# A helical minibinder against thiosulfate sulfurtransferase

The target is a thiosulfate sulfurtransferase from Bacillota, or possibly one domain of it: MKRDLKEVQIIDTREKDEYDGAVKYGEKIGGHIPEAINIPFSTLFNDNGTLKSNSDIETILTEAGITKDKKVVSYCTAGIRSAYMTIVLEMLGYSDSLNYDDSFYSWAASSSSEVIK

The starting binder has 79 residues: SVRLEEYILKKYERLLKYYKRRLKELEKEREEAIKKGEPPPKEYDEYKEYVPIFEKNVKEFRKMVEKNKKEEEEEEENQ

The site centers on a target helix carrying Ile80, Arg81, Tyr84, Ile87, Glu90 and Met91. The target's Phe41 and Phe45 lie to one side, and its Tyr25, Ala78 and Tyr105 help form a more polar patch. The binder meets this surface with two helices and the loop between them.

Every structure here is modeled, and every verdict on binding is a prediction drawn from those models, not a measurement. Each variant is built on the best design so far, called the incumbent.

## Helix 2 and the loop before it

Relative to the starting design, N57M is predicted to weaken the interaction. The binder's Asn57, in helix 2, rests against the target's Phe45 and Tyr84. Methionine would seem to suit such aromatic neighbors, but the variant yields no reliable pose, so contacts cannot explain the result. Asn57 stays.

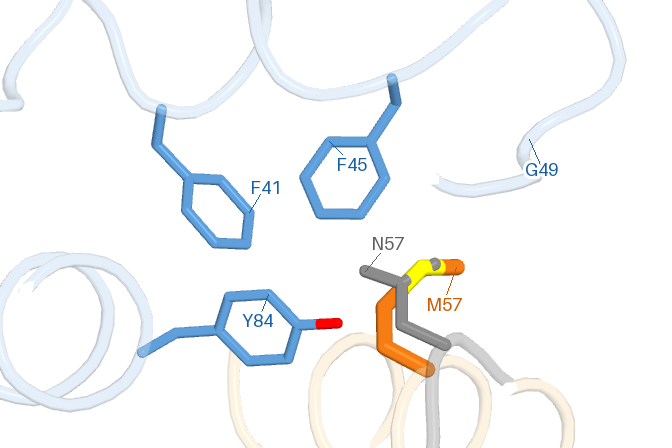
N57M near the target's Phe41, Phe45 and Tyr84, with the old side chain gray, the new one orange and target residues blue. Here and below, any dashes link polar atoms that lie close in one sampled model; the text counts only contacts that most of the models share.

The K42R mutant looks like an improvement in predicted binding. Lysine and arginine at this binder loop position both lean on the target's Tyr105 and hydrogen-bond to it through their own backbone. Arginine's flat guanidinium group may suit an aromatic neighbor, but the unchanged contacts offer no explanation. This variant becomes the incumbent.

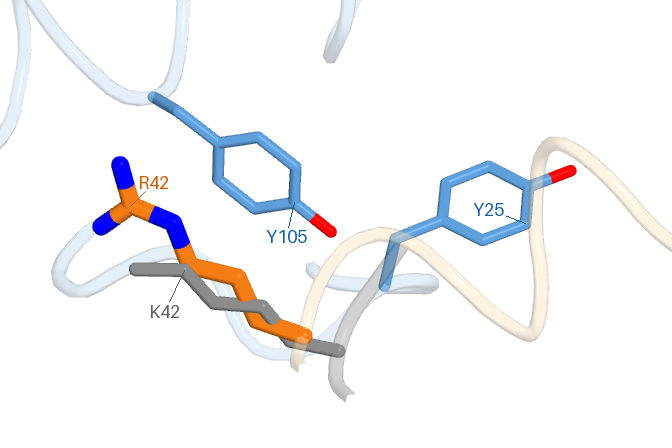
K42R with the target's Tyr25 and Tyr105.

For the complex, K11E/D45S/E46K/Y50F is predicted to be a strongly affinity-reducing change. In the incumbent, the binder's Lys11 and Glu46 form salt bridges with the target's Glu90 and Arg81, respectively. Its Asp45 touches target Tyr25, and its Tyr50 hydrogen-bonds to Arg81. The variant has no trustworthy pose. Reversing both charges and removing the tyrosine hydroxyl plausibly spoils this complementarity, though no single edit can be blamed. All four are dropped.

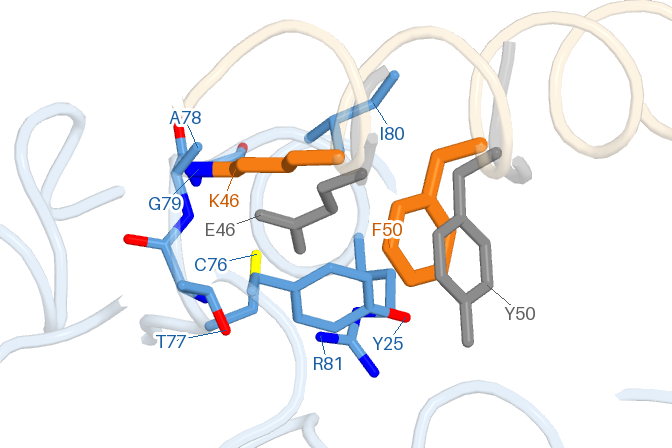
E46K and Y50F, with the variant laid onto the earlier design's pose, near the target's Tyr25, Ala78, Ile80 and Arg81.

## Helix 1 along the target's central helix

Variant L4H/L16I/Y19D/E60D has higher predicted affinity than the incumbent. Where the binder's Leu4 only grazed target Met91, His4 hydrogen-bonds to that residue's backbone. The binder's Tyr19 lay against target Ile80 and Ala83 and bonded to the Gly79 backbone; the smaller Asp19 keeps Ile80 and hydrogen-bonds to target Tyr84. The backbone of binder residue 16, previously out of contact, also bonds to Tyr84, while Asp60 in helix 2 loosens its contact with target Thr50.

Helix 1 may now seat better around the target's Tyr84, but the credit belongs to the group. All four edits are carried forward.

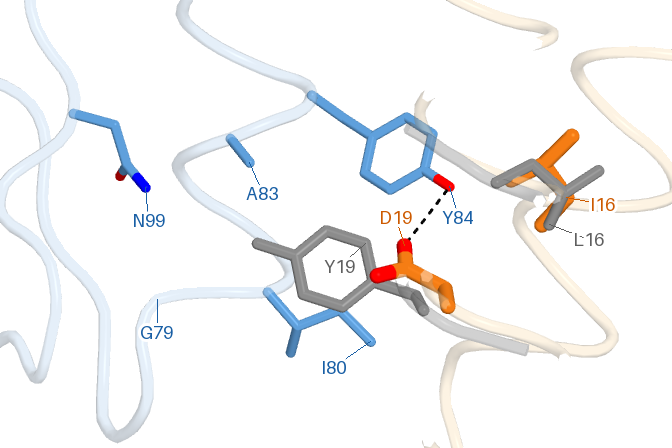
Y19D and L16I near the target's Gly79, Ile80, Ala83 and Tyr84.

Compared with this new incumbent, I8V makes the predicted interaction weaker. The binder's Ile8 reaches the target's Glu90 and Met91, whereas valine, one carbon shorter, reaches only Met91. Nearby, binder His4 trades its hydrogen bond for simple contact, and Lys11 no longer nestles against Glu90. The longer side chain probably helps seat this end of helix 1, and it is retained.

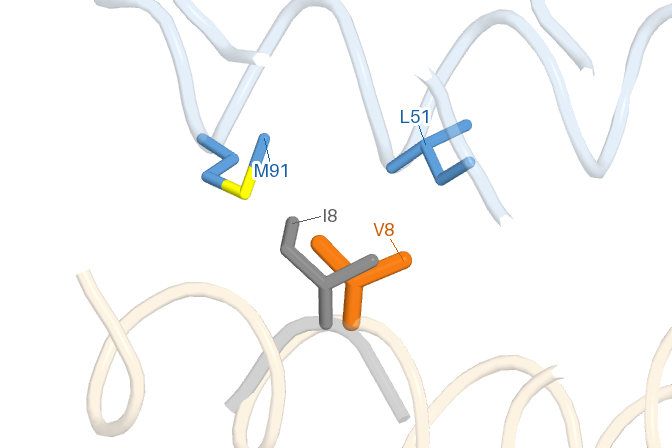
I8V, with the old binder laid onto the new pose, near the target's Leu51 and Met91.

## The middle of helix 2

R30Y/R42K/F54I/N57V looks like a step backward in modeled binding. Binder position 30 is away from the target with either residue, Lys42 keeps the contacts with target Tyr105, and Val57 touches target Phe45 as asparagine did. Ile54 retains the target's Phe41, Ile80 and Tyr84 but misses Arg81, which Phe54 reached. Undoing the favorable K42R edit may contribute, but the effects cannot be separated. The incumbent stands.

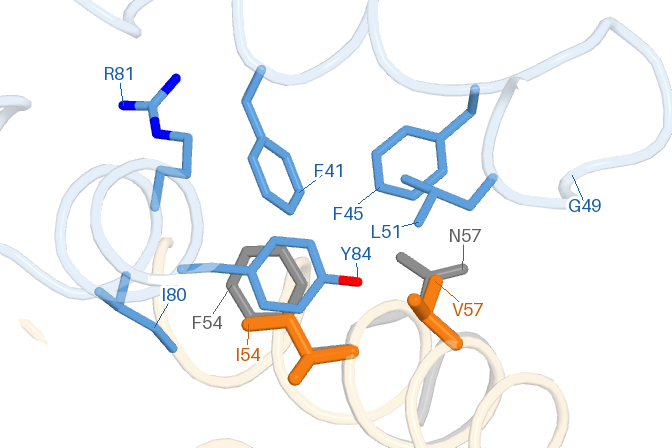
F54I and N57V among the target's Phe41, Phe45, Ile80, Arg81 and Tyr84.

Y50Q is computed to reduce affinity sharply. The binder's Tyr50 both lies against the target's Arg81 and hydrogen-bonds to it. Gln50 still touches Arg81, and target Ile80 too, but the hydrogen bond is gone. A rigid ring with a polar tip appears to serve this arginine much better than a flexible amide does. Tyr50 is kept.

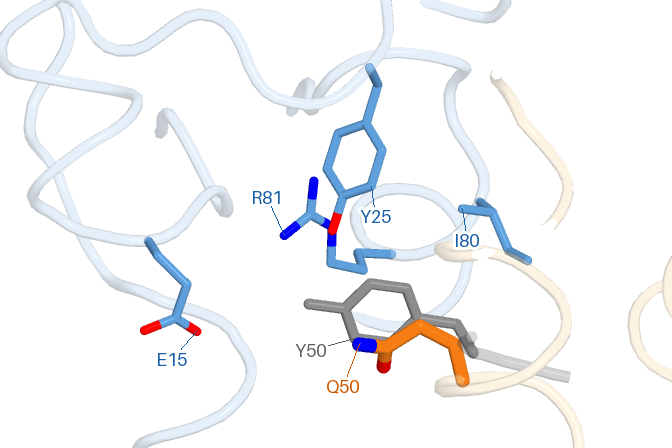
Y50Q near the target's Glu15, Tyr25, Ile80 and Arg81.

N57M, tried on the present incumbent, gives much higher predicted affinity. The binder's Asn57 by now touches only the target's Phe45, while Met57 reaches Phe41, Phe45, Leu51 and Tyr84. Its flexible, nonpolar chain appears to fill a hydrophobic pocket. Elsewhere, binder Ile8, Glu43 and Glu46 gain contact with target Ile87, Ala78 and Thr77, respectively.

The same edit fared worse on the starting sequence, so pocket chemistry cannot be the whole story. The intervening edits may have settled the binder into a pose that accommodates methionine. Met57 joins the incumbent.

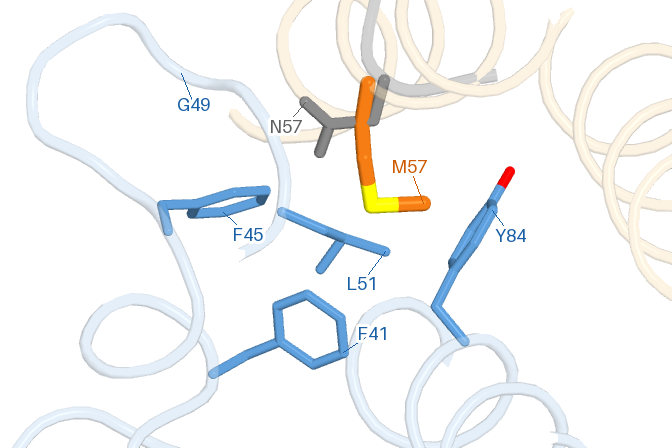
N57M with the target's Phe41, Phe45, Leu51 and Tyr84.

## Aromatic contacts and their surroundings

Relative to the incumbent, Y12A weakens the predicted interaction. The binder's Tyr12, in helix 1, covers the target's Tyr84 and Ile87, and alanine keeps only Ile87. The neighboring binder residues Ile8 and Lys11 also lose touch with Ile87. The ring likely supplies bulk that holds this stretch together, and it stays.

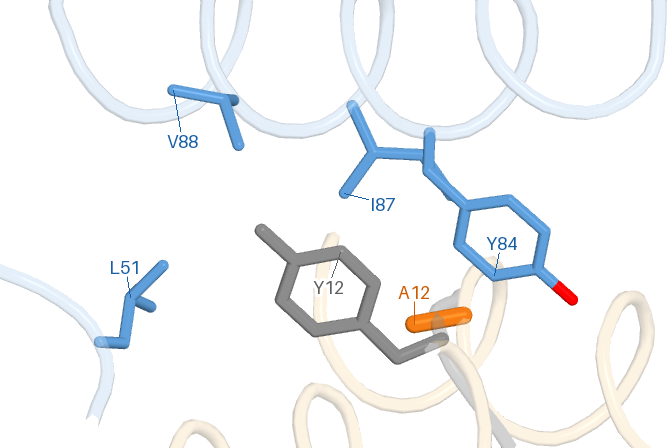
Y12A near the target's Tyr84, Ile87 and Val88.

Honestly, the D45K mutant looks like a wash in the model. Early in the binder's helix 2, either residue touches the target's Tyr25, and lysine adds a hydrogen bond to the backbone of target Lys24. A bond made by a flexible side chain competing with water may be worth little. Asp45 remains.

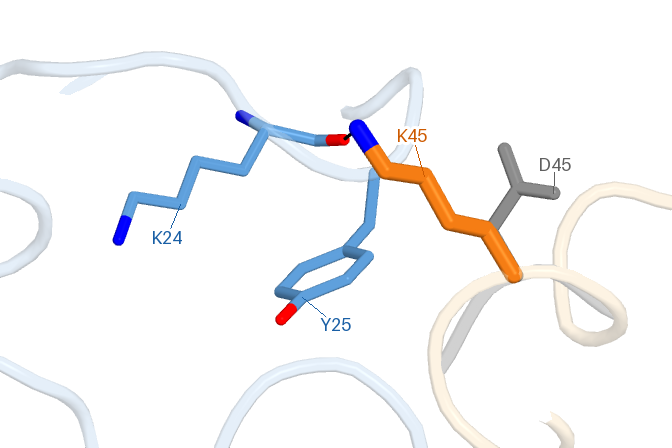
D45K beside the target's Lys24 and Tyr25.

H4F/Y12F/R42K/F54I is predicted to be affinity-neutral. The binder's Phe4 replaces the hydrogen bond to target Met91 with nonpolar contact, and Phe12 keeps target Tyr84 and Ile87 while adding Val88. Lys42 lacks the salt bridge that Arg42 makes with target Asp102 in the current incumbent, and Ile54 gives up target Phe45 and Arg81. Gains and losses may cancel, although the result hints that position 12 needs its ring more than its hydroxyl. None of these edits is adopted.

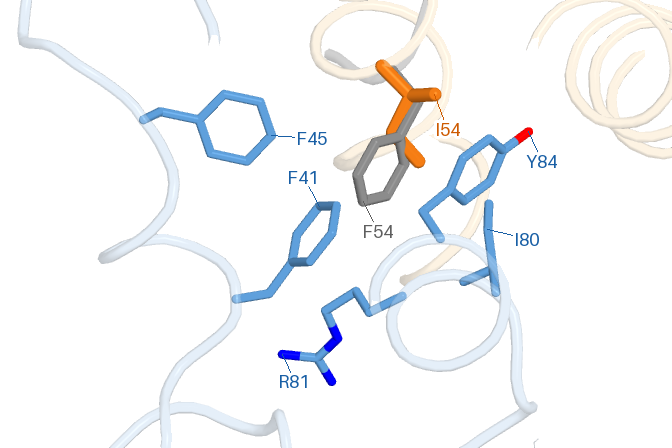
F54I near the target's Phe41, Phe45, Ile80, Arg81 and Tyr84.

Variant M64Q has a predicted affinity similar to the incumbent's. Neither residue at this late position in the binder's helix 2 makes lasting contact with the target, which fits the lack of effect. Met64 is left in place.

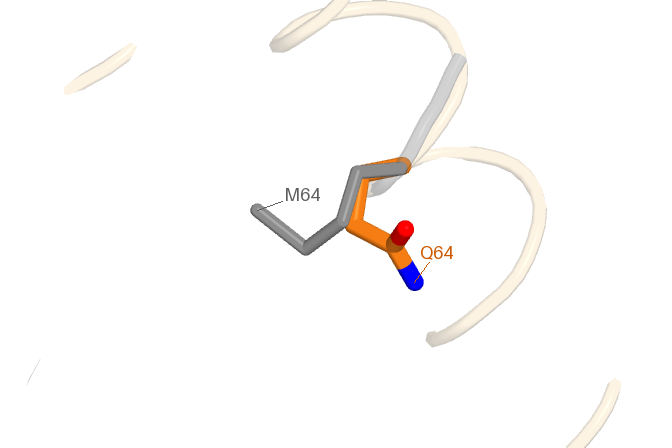
M64Q, with no target residue close enough to be drawn.

F54A makes the modeled interaction neither stronger nor weaker. The binder's Phe54 touches the target's Phe41, Phe45, Ile80, Arg81 and Tyr84, while alanine keeps only Tyr84. Rearrangement may compensate: binder Tyr50 picks up Phe41, and His4 and Asp60 bond to the target backbone at Glu90 and Leu51, respectively, though some other contacts lapse. A residue can look central without being indispensable. With nothing gained, Phe54 stays.

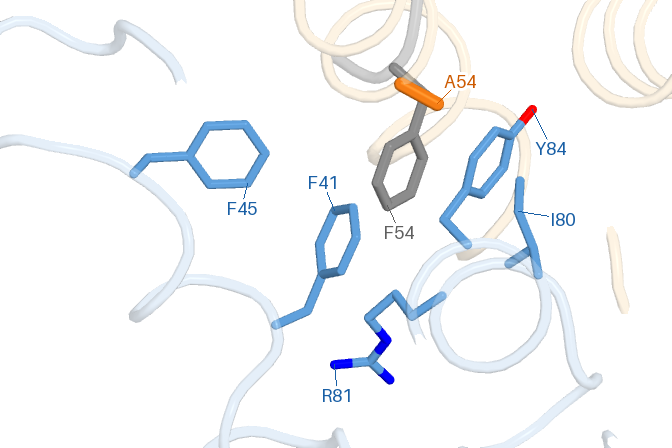
F54A among the target's Phe41, Phe45, Ile80, Arg81 and Tyr84.

## Around the target's Arg81 and Phe45

The E46Y mutant looks like a setback for predicted binding. The binder's Glu46 fits against the target's Tyr25, Thr77, Ala78 and Ile80, bonds to the Ala78 backbone and forms a salt bridge with Arg81. Tyrosine hydrogen-bonds to Arg81 but loses the charge pairing, along with Thr77 and Ala78. Binder Arg42 also loses its backbone bond to target Tyr105. A compact acid seems the better fit, and Glu46 is retained.

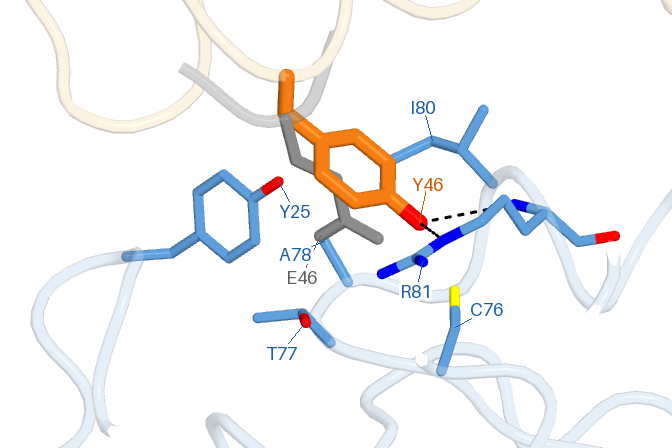
E46Y near the target's Tyr25, Thr77, Ala78, Ile80 and Arg81.

In the modeled complex, Y7K/R42N/E49R/Y50D is an affinity-reducing change. The binder's Lys7 turns a hydrogen bond with target Glu90 into a salt bridge, and Asp50 forms another with target Arg81. However, Asn42 keeps target Tyr105 but loses the Asp102 pairing, and Arg49, still bonded to target Tyr25, brings positive charge close to Arg81. That repulsion and the missing ring at position 50 could outweigh the new pairs, though neither is isolated here. The set is discarded.

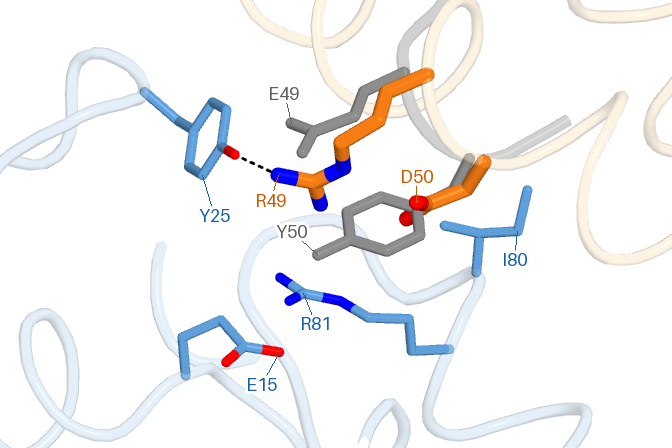
Y50D and E49R near the target's Glu15, Tyr25, Ile80 and Arg81.

For E43Q, predicted affinity is about the same as the incumbent's. The binder's Glu43, at the start of helix 2, touches target Ala78 and sits near the similarly charged target Asp102. Glutamine keeps the contact and removes the like-charge pairing, which was apparently costing little. Glu43 stays.

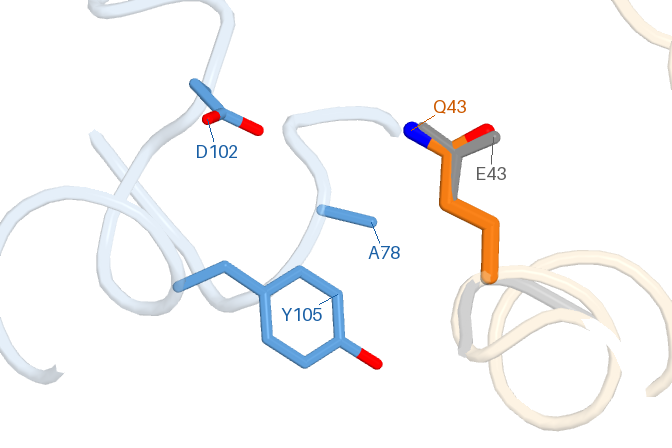
E43Q with the target's Ala78, Asp102 and Tyr105.

I53V is expected to leave the interaction neither stronger nor weaker. Either side chain at this helix 2 position meets the target's Phe45. Binder Glu43 and Glu46 slip away from target Ala78, and Phe54 from Phe45, without evident cost. A smaller branched residue seems sufficient, but the incumbent keeps Ile53.

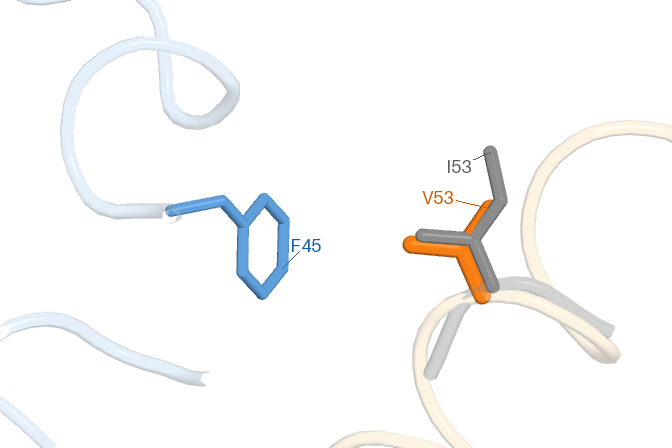
I53V beside the target's Phe45.

## The whole interface

The best design carries L4H/L16I/Y19D/K42R/N57M/E60D. It has a confidently modeled interface and is predicted to bind far better than the starting design.

Its sequence is: SVRHEEYILKKYERLIKYDKRRLKELEKEREEAIKKGEPPPREYDEYKEYVPIFEKMVKDFRKMVEKNKKEEEEEEENQ

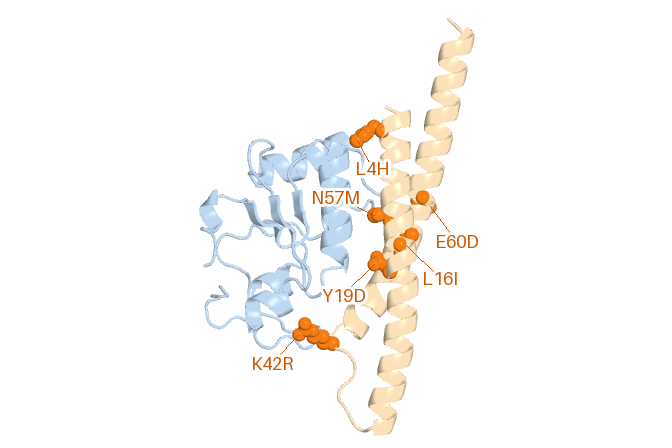
The final complex, with the target pale blue, the binder pale orange and the side chains that differ from the start shown as orange spheres.

## What this target wants from a binder

Along the target's stretch from Tyr84 to Met91, the predictions favor substantial nonpolar cover: isoleucine at binder position 8 and an aromatic ring at 12. They favor His4, Ile16, Asp19 and Asp60 as a set, with individual contributions unknown. In the pocket lined by the target's Phe41, Phe45, Leu51 and Tyr84, they strongly favor the binder's Met57, but only with the earlier edits in place.

At the target's Arg81, the predictions favor an acid at binder position 46 and tyrosine at 50. Beside the target's Tyr105 and Asp102, they prefer arginine at binder position 42. Binder positions 43, 45, 53, 54 and 64 each tolerate the single substitution tried.

The models argue against shrinking binder residues 8 and 12 or replacing Glu46 or Tyr50. Less certainly, because the evidence comes from combined edits, they disfavor positive charge near the target's Arg81 and negative charge facing its Glu90.